The target was dihydrodipicolinate reductase from Roseobacteraceae, possibly a single domain of it.

Target sequence: MSNRVAVTIAAAAALLVPQVAQAELKRIEDKSEFMQMVQGKTLSRPLVRLTVTADGRITGRGVTWDVTGSWDWKNGFFCRDLNWGGDDLGYNCQAVLANGSEMRFIADQGAGQSADFRLR

Starting nanobody (numbered sequentially, like the target): EVQLVESGGGLVQPGGSLRLSCAASGGTSSTNTMGWFRQAPGKEREFVAAILVRRGSTAYADSVKGRFTISADNSKNTAYLQMNSLKPEDTAVYYCAKFDGGFYYDWGQGTLVTVSS

Co-folded model of the target and the binder:
């Protein structure tokens, strides 16, 4: 019985993650430039939607649990503290790269893992 | 870099049970969420279940509530999906996912579950 279907790999992550070098992501070192890009926008990726506001707050959801947190801009890095569903995710300063529609956060001041969000 | 290996899929009759496992290796040990997704032929990948590993809080898709149970063994970096009362509409490739403290996530390669007489 050939009910095994060659699954078309349509992982939400695969569809939302840039496959190839898309338009070049530019390093964002200026706080005001960062805020111009995120103000009024939702940072989204599969199962995650976050809002970053000028008052230093982060709000949103991951999976079905609330995300809350705070952020500041220090020495060219986005530094944030997050709580997700009651779990403290800790403090981390992240390098930010962006183009007109996407934003990449790279943990540990650019040395860590990255996450790509769409700006909507 | 995190590697995820799913196991436990197979062919089962309606009303039957399967237990899926997802072993995570590599990366840091700061995992706070593991979950399961599935993709049926011709459909988009959909959420099935997730667990906040430290607190033990769980979330389920409505279509599986009461039939599926997600659990985790943090000492083994492993999540489990106990699937009971299986129906033909549960037929899909089941994918494990892991979320780290920066909302980074990785996918496994999937394990096929077929529910058929």

Every structure and binding outcome described here was predicted by computation, and none was measured.

The first round made two replacements in CDR3, Y104N and Y105D, which seemed to help predicted binding. Tyr104 had lain along the target's Ala107 and Gln113 to Ala115, whereas Asn104 hydrogen-bonded to the target's Arg45 and Ser114 backbone. Tyr105 had only rested against Arg45 and Pro46, while Asp105 formed a salt bridge with the arginine. Small polar groups probably suited this charged site, though neither replacement was tested alone. This design became the parent.

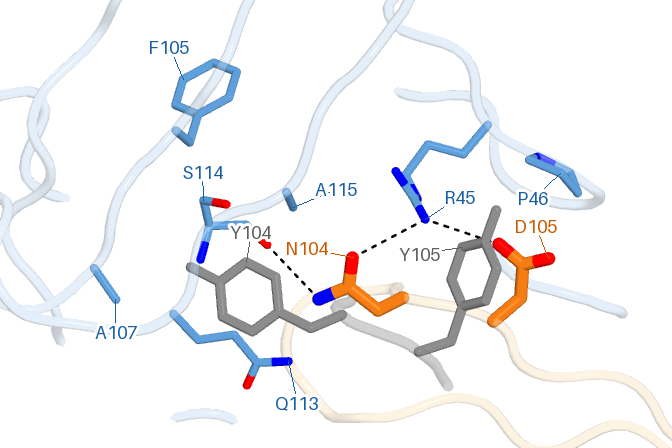
Y104N and Y105D near target Arg45, Pro46 and Ser114, with old side chains gray, new ones orange and target residues blue. The close-ups each come from a single predicted structure, whose polar contacts are dashed; some don't hold up in repeat predictions, and the text doesn't count them.

Next came F103Y and N104F, which lowered predicted binding. Phe103 had filled a hydrophobic patch formed by the target's Val48, Leu50, Val67, Leu82, Trp84, Leu89 and Phe117. Tyr103 kept only part of that contact, and Phe104 gave up the asparagine's hydrogen bonds. Either loss could have been responsible, and the parent was retained.

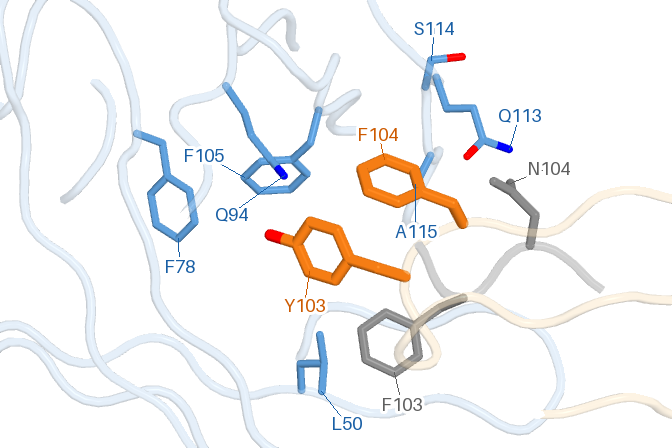
F103Y and N104F near target Leu50, Gln94 and Ser114.

In terms of predicted binding, the following combination, L52I, R55Y and N104Y, made the binder inferior to the parent. In CDR2, Ile52 kept the target's Trp65 but lost Gly85, while Tyr55 reproduced the arginine's contacts with target Gly86 and Asp87. Tyr104 exchanged hydrogen bonds to the target's Arg45 and Ser114 for others to Arg80 and Gln94. The binder also shifted, so no single cause stood out.

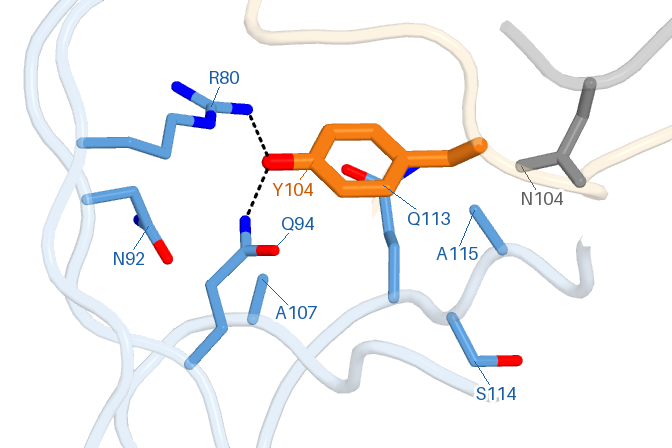
N104Y near target Arg80, Gln94 and Ser114.

The paired change L52K and F103S appeared to hurt modelled binding. Lys52 added a salt bridge to the target's Asp87 and a hydrogen bond to its Trp84 backbone. Ser103, however, left the hydrophobic patch and only grazed the target, a loss that probably outweighed the new polar contacts.

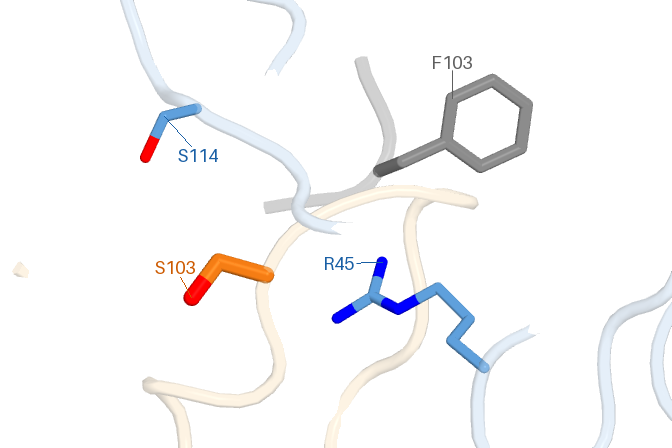
F103S near target Arg45 and Ser114, with the old binder laid onto the new pose.

With L52K and G101V, predicted binding held steady. Lys52 made the same polar contacts, and Val101 reached the target's Val48, Val67 and Trp84, which glycine had not. The pose shifted, and the binder's Asn32 and Arg55 lost their packing against target Trp84 and Asp87, respectively. Gains and losses may have cancelled, and the parent stayed.

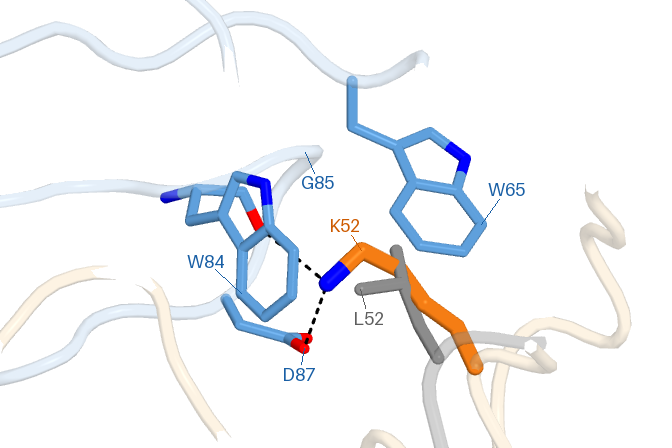
L52K near target Trp65, Trp84, Gly85 and Asp87.

F103S on its own was predicted to leave the binder inferior to the parent. Serine lost both the phenylalanine's hydrophobic contacts and its backbone hydrogen bond to the target's Arg45, and the binder moved. This parent evidently depended on Phe103 to cover the patch.

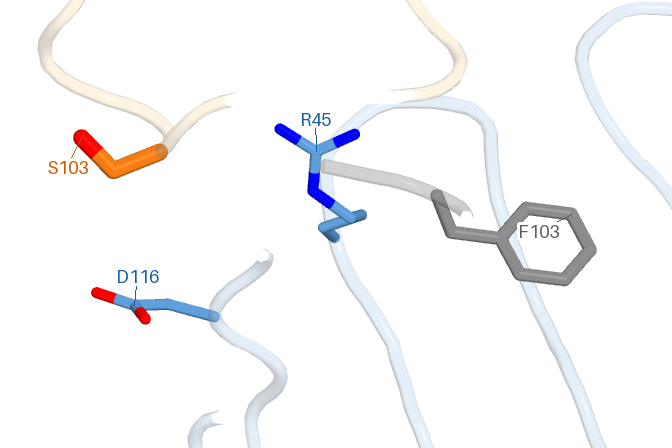
F103S near target Arg45 and Asp116, with the old binder laid onto the new pose.

The R54N, G102T and F103T replacements seemed to weaken predicted binding. Position 54 in CDR2 only brushed the target's Asp87, before and after. Thr102 gained contact with target Leu89, but Thr103, while keeping the backbone bond to Arg45, lay against Gln113 away from the patch. The vacated patch was again the likeliest cost.

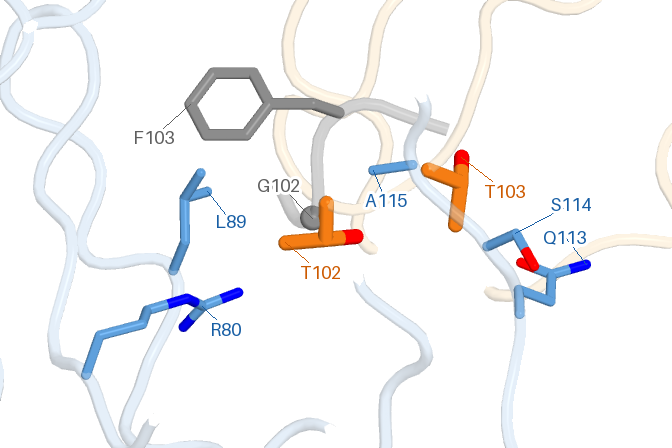
F103T and G102T near target Leu89 and Gln113, with the old binder laid onto the new pose.

In the next round, L52M, F103L and D105Y left computed binding about where it was. Leu103 still covered the target's Val48, Val67, Trp84 and Leu89, suggesting that an aliphatic group could do part of the ring's job. Met52 touched target Trp65 and Trp84. Tyr105 traded the Arg45 salt bridge for packing and a hydrogen bond to the target's Leu47 backbone, while the binder's Arg54 gained a salt bridge to Asp87. None of these replacements was kept.

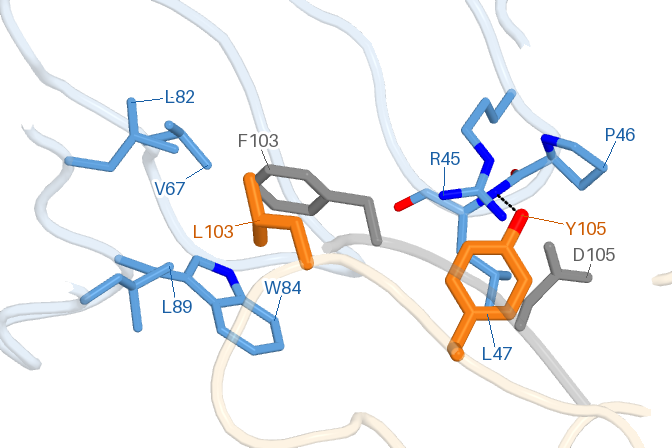
F103L and D105Y near target Arg45, Leu47, Val67 and Trp84.

D100Y with F103L was predicted to make the binder far inferior to the parent. Asp100 in CDR3 had made only slight contact with the target's Trp84 and Gln113, and Tyr100 found no stable partner. Leu103 reached just Val48 and Trp84 of the patch. Since leucine had been tolerated in the previous combination, suspicion fell on the tyrosine.

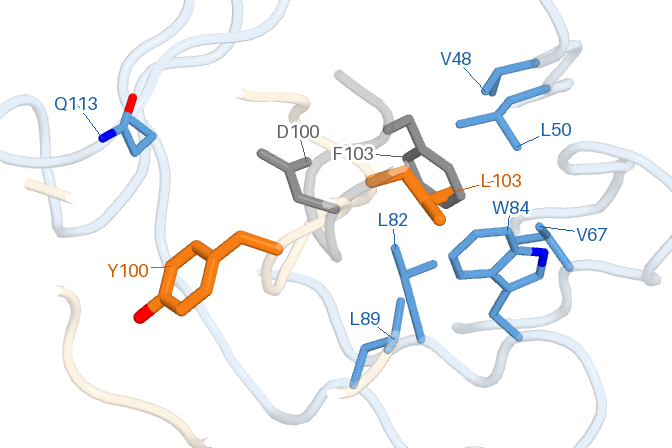
F103L and D100Y near target Val48, Trp84 and Gln113.

Combining N32D, G102L and F103I seemed to hurt predicted binding. In CDR1, Asp32 lost the asparagine's contact with the target's Trp84. The pose shifted, with Leu102 taking over target Val48, Val67 and Trp84, and Ile103 moving out to Arg45 and Ala115. Partial cover of the patch from position 102 apparently did not offset the losses, which included the binder's Asn104 bond to target Ser114.

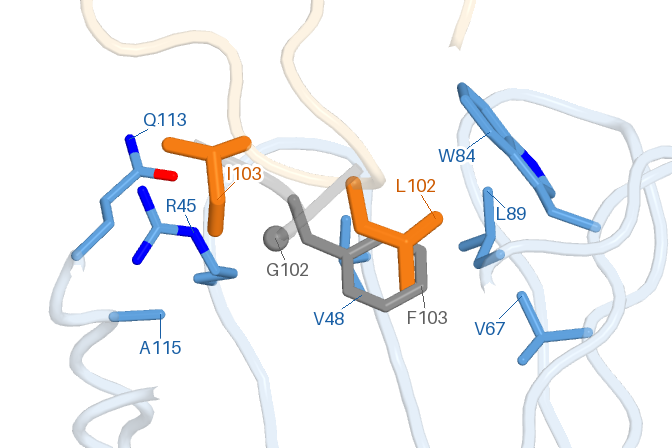
F103I and G102L near target Arg45, Val48, Val67 and Trp84.

Tested alone, D100Y sharply lowered predicted binding. Like the aspartate, Tyr100 only skimmed the target's Trp84 and Gln113, so the contacts did not explain the drop. A bulky ring here may have disturbed the shape of CDR3.

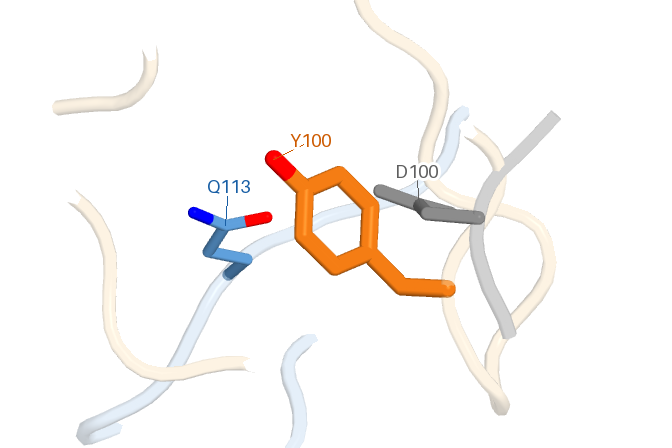
D100Y near target Gln113.

For binding the target, L52K, D100S and G101V together were predicted to make the binder superior to the parent. The pose shifted, and the backbones of Ser100 and Val101 hydrogen-bonded to the target's Arg45. The valine settled against Val48, Leu50, Val67 and Trp84 in the patch. The binder's Lys52 and Arg55 both formed salt bridges with target Asp87, and Lys52 also bonded to the Trp84 backbone. L52K with G101V had been neutral, so D100S made the difference in this combination, perhaps by letting the loop reseat. All three were carried into a new parent.

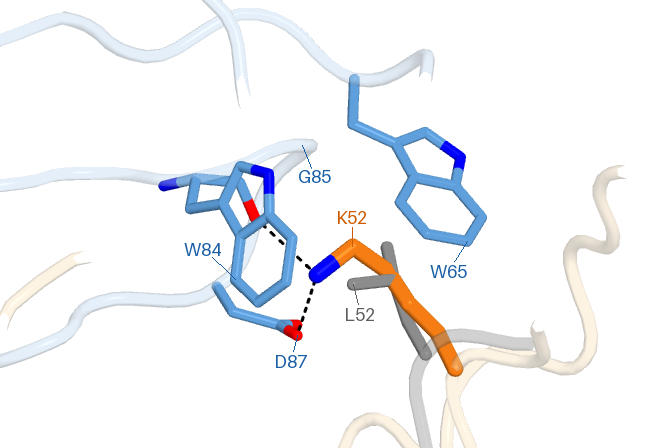
L52K near target Trp65, Trp84, Gly85 and Asp87.

The F99I change, at the start of CDR3, seemed to help modelled binding. Isoleucine touched the target's Val63 and Trp84, just as phenylalanine had. The smaller branched side chain may have fitted more comfortably, but the contacts showed no reason for the gain. Ile99 joined the parent.

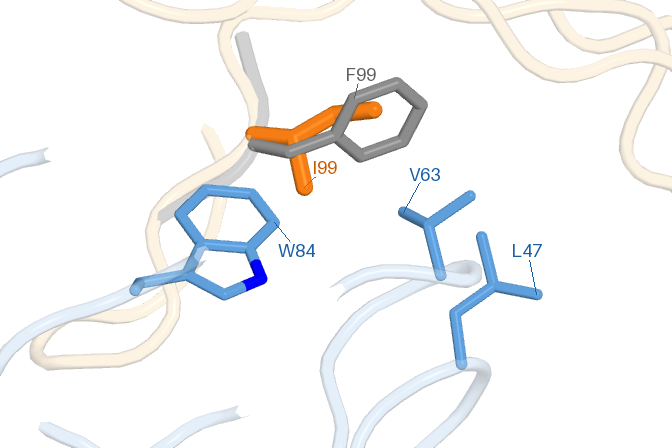
F99I near target Leu47, Val63 and Trp84.

F103S was then tried on this parent, and it kept predicted binding steady. With Val101 in the patch, Phe103 had been lying against the target's Ala107 and Gln113. Serine lost that contact but preserved the backbone hydrogen bond to Arg45. The ring had apparently become dispensable once another residue covered the patch. The parent was unchanged.

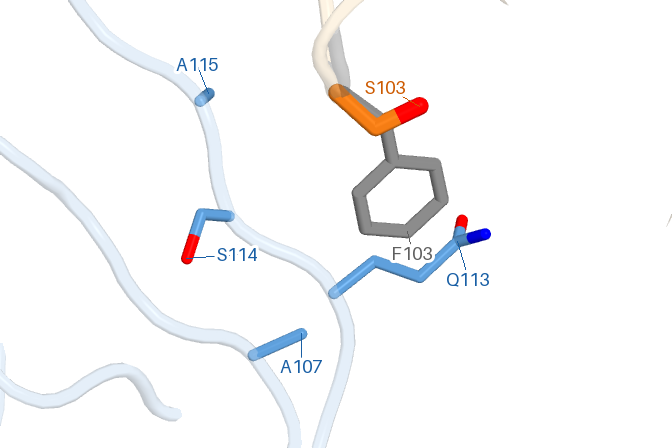
F103S near target Ala107 and Gln113.

N104S with D105Q gave a binder predicted to be inferior to the parent. Asn104 had hydrogen-bonded to the target's Ser114 and Asp116 and rested against Ala115, whereas the shorter serine held only Ser114. Neutral Gln105 lost the salt bridge to target Arg45. Both losses plausibly mattered, but this round could not separate them.

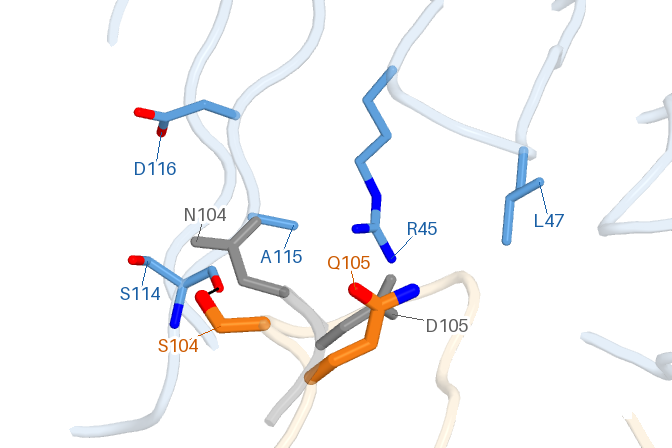
N104S and D105Q near target Arg45, Ser114 and Asp116.

The S29F, G102T and F103S replacements appeared to improve predicted binding. Position 29 in CDR1 had no lasting target contact with either side chain. Thr102 rested against the target's Leu89, which glycine had merely grazed, and Ser103 kept the backbone bond to Arg45 and touched Gln113, although the binder's Val101 lost its own Arg45 bond. F103S alone had been neutral, so Thr102 was a plausible contributor, but an indirect effect of Phe29 could not be excluded. This design became the parent.

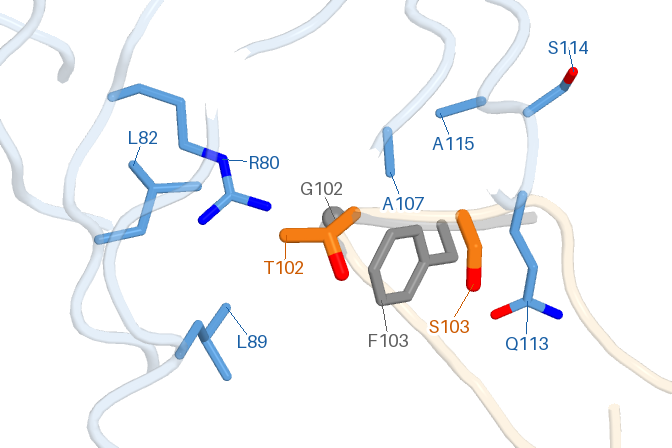
F103S and G102T near target Leu89 and Gln113.

Making V101G, S103F and N104Y together greatly lowered predicted binding. Gly101 gave up the valine's hold on the patch, and Phe103 did not return there, lying along the target's Gln113 to Ala115 in a shifted pose. Tyr104 rested against target Arg45 and lost the hydrogen bonds to Ser114 and Asp116. Removing the hydrophobic anchor and these bonds at once probably explained the size of the drop, and the parent stood.

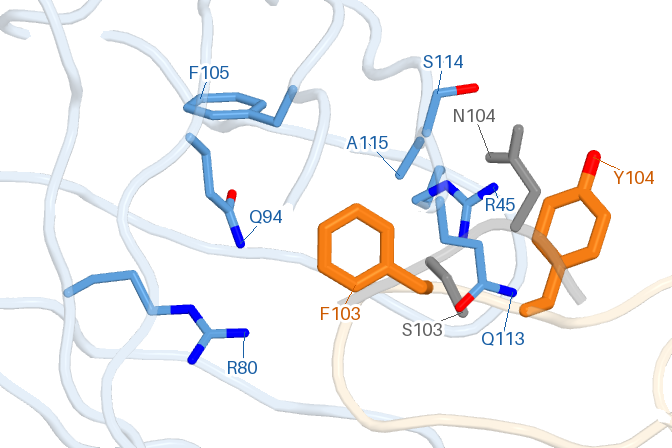
S103F and N104Y near target Arg45, Gln113 and Ser114.

The best design overall carried S29F, L52K, F99I, D100S, G101V, G102T, F103S, Y104N and Y105D. It was predicted to bind far better than the starting nanobody, with a confidently modelled interface.

Final sequence: EVQLVESGGGLVQPGGSLRLSCAASGGTFSTNTMGWFRQAPGKEREFVAAIKVRRGSTAYADSVKGRFTISADNSKNTAYLQMNSLKPEDTAVYYCAKISVTSNDDWGQGTLVTVSS

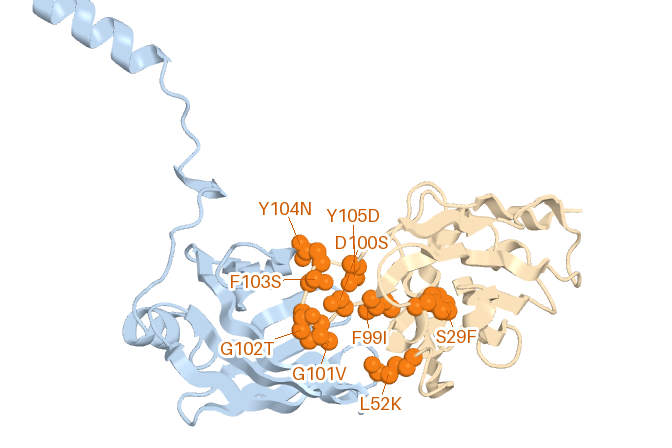
The whole final complex, with the target pale blue, the binder pale orange and side chains that differ from the start as orange spheres.

The predictions favored a nonpolar anchor in the target's patch around Val48, Leu50, Val67 and Trp84. The binder's Phe103 supplied it at first and Val101 later, after which position 103 could be small. Beside the anchor, isoleucine was preferred to phenylalanine at binder position 99, against target Val63 and Trp84, and Thr102 met Leu89. The binder's framework residues Phe37 and Phe47 covered target Leu47, while its Thr33, Ala50, Ser57 and Ala59 lay against Trp65.

Around that core, the models favored matched polar groups. Binder Asn104 bonded to the target's Ser114 and Asp116. The target's Arg45 took a salt bridge from Asp105 and backbone hydrogen bonds from Ser100 and Ser103. Positive side chains at binder positions 52 and 55 paired with target Asp87, although the Lys52 and Val101 pair paid off only alongside Ser100. The predictions argued against tyrosine at position 100, against leaving the patch without an anchor, and against combinations that replaced Asn104 with an aromatic residue or serine.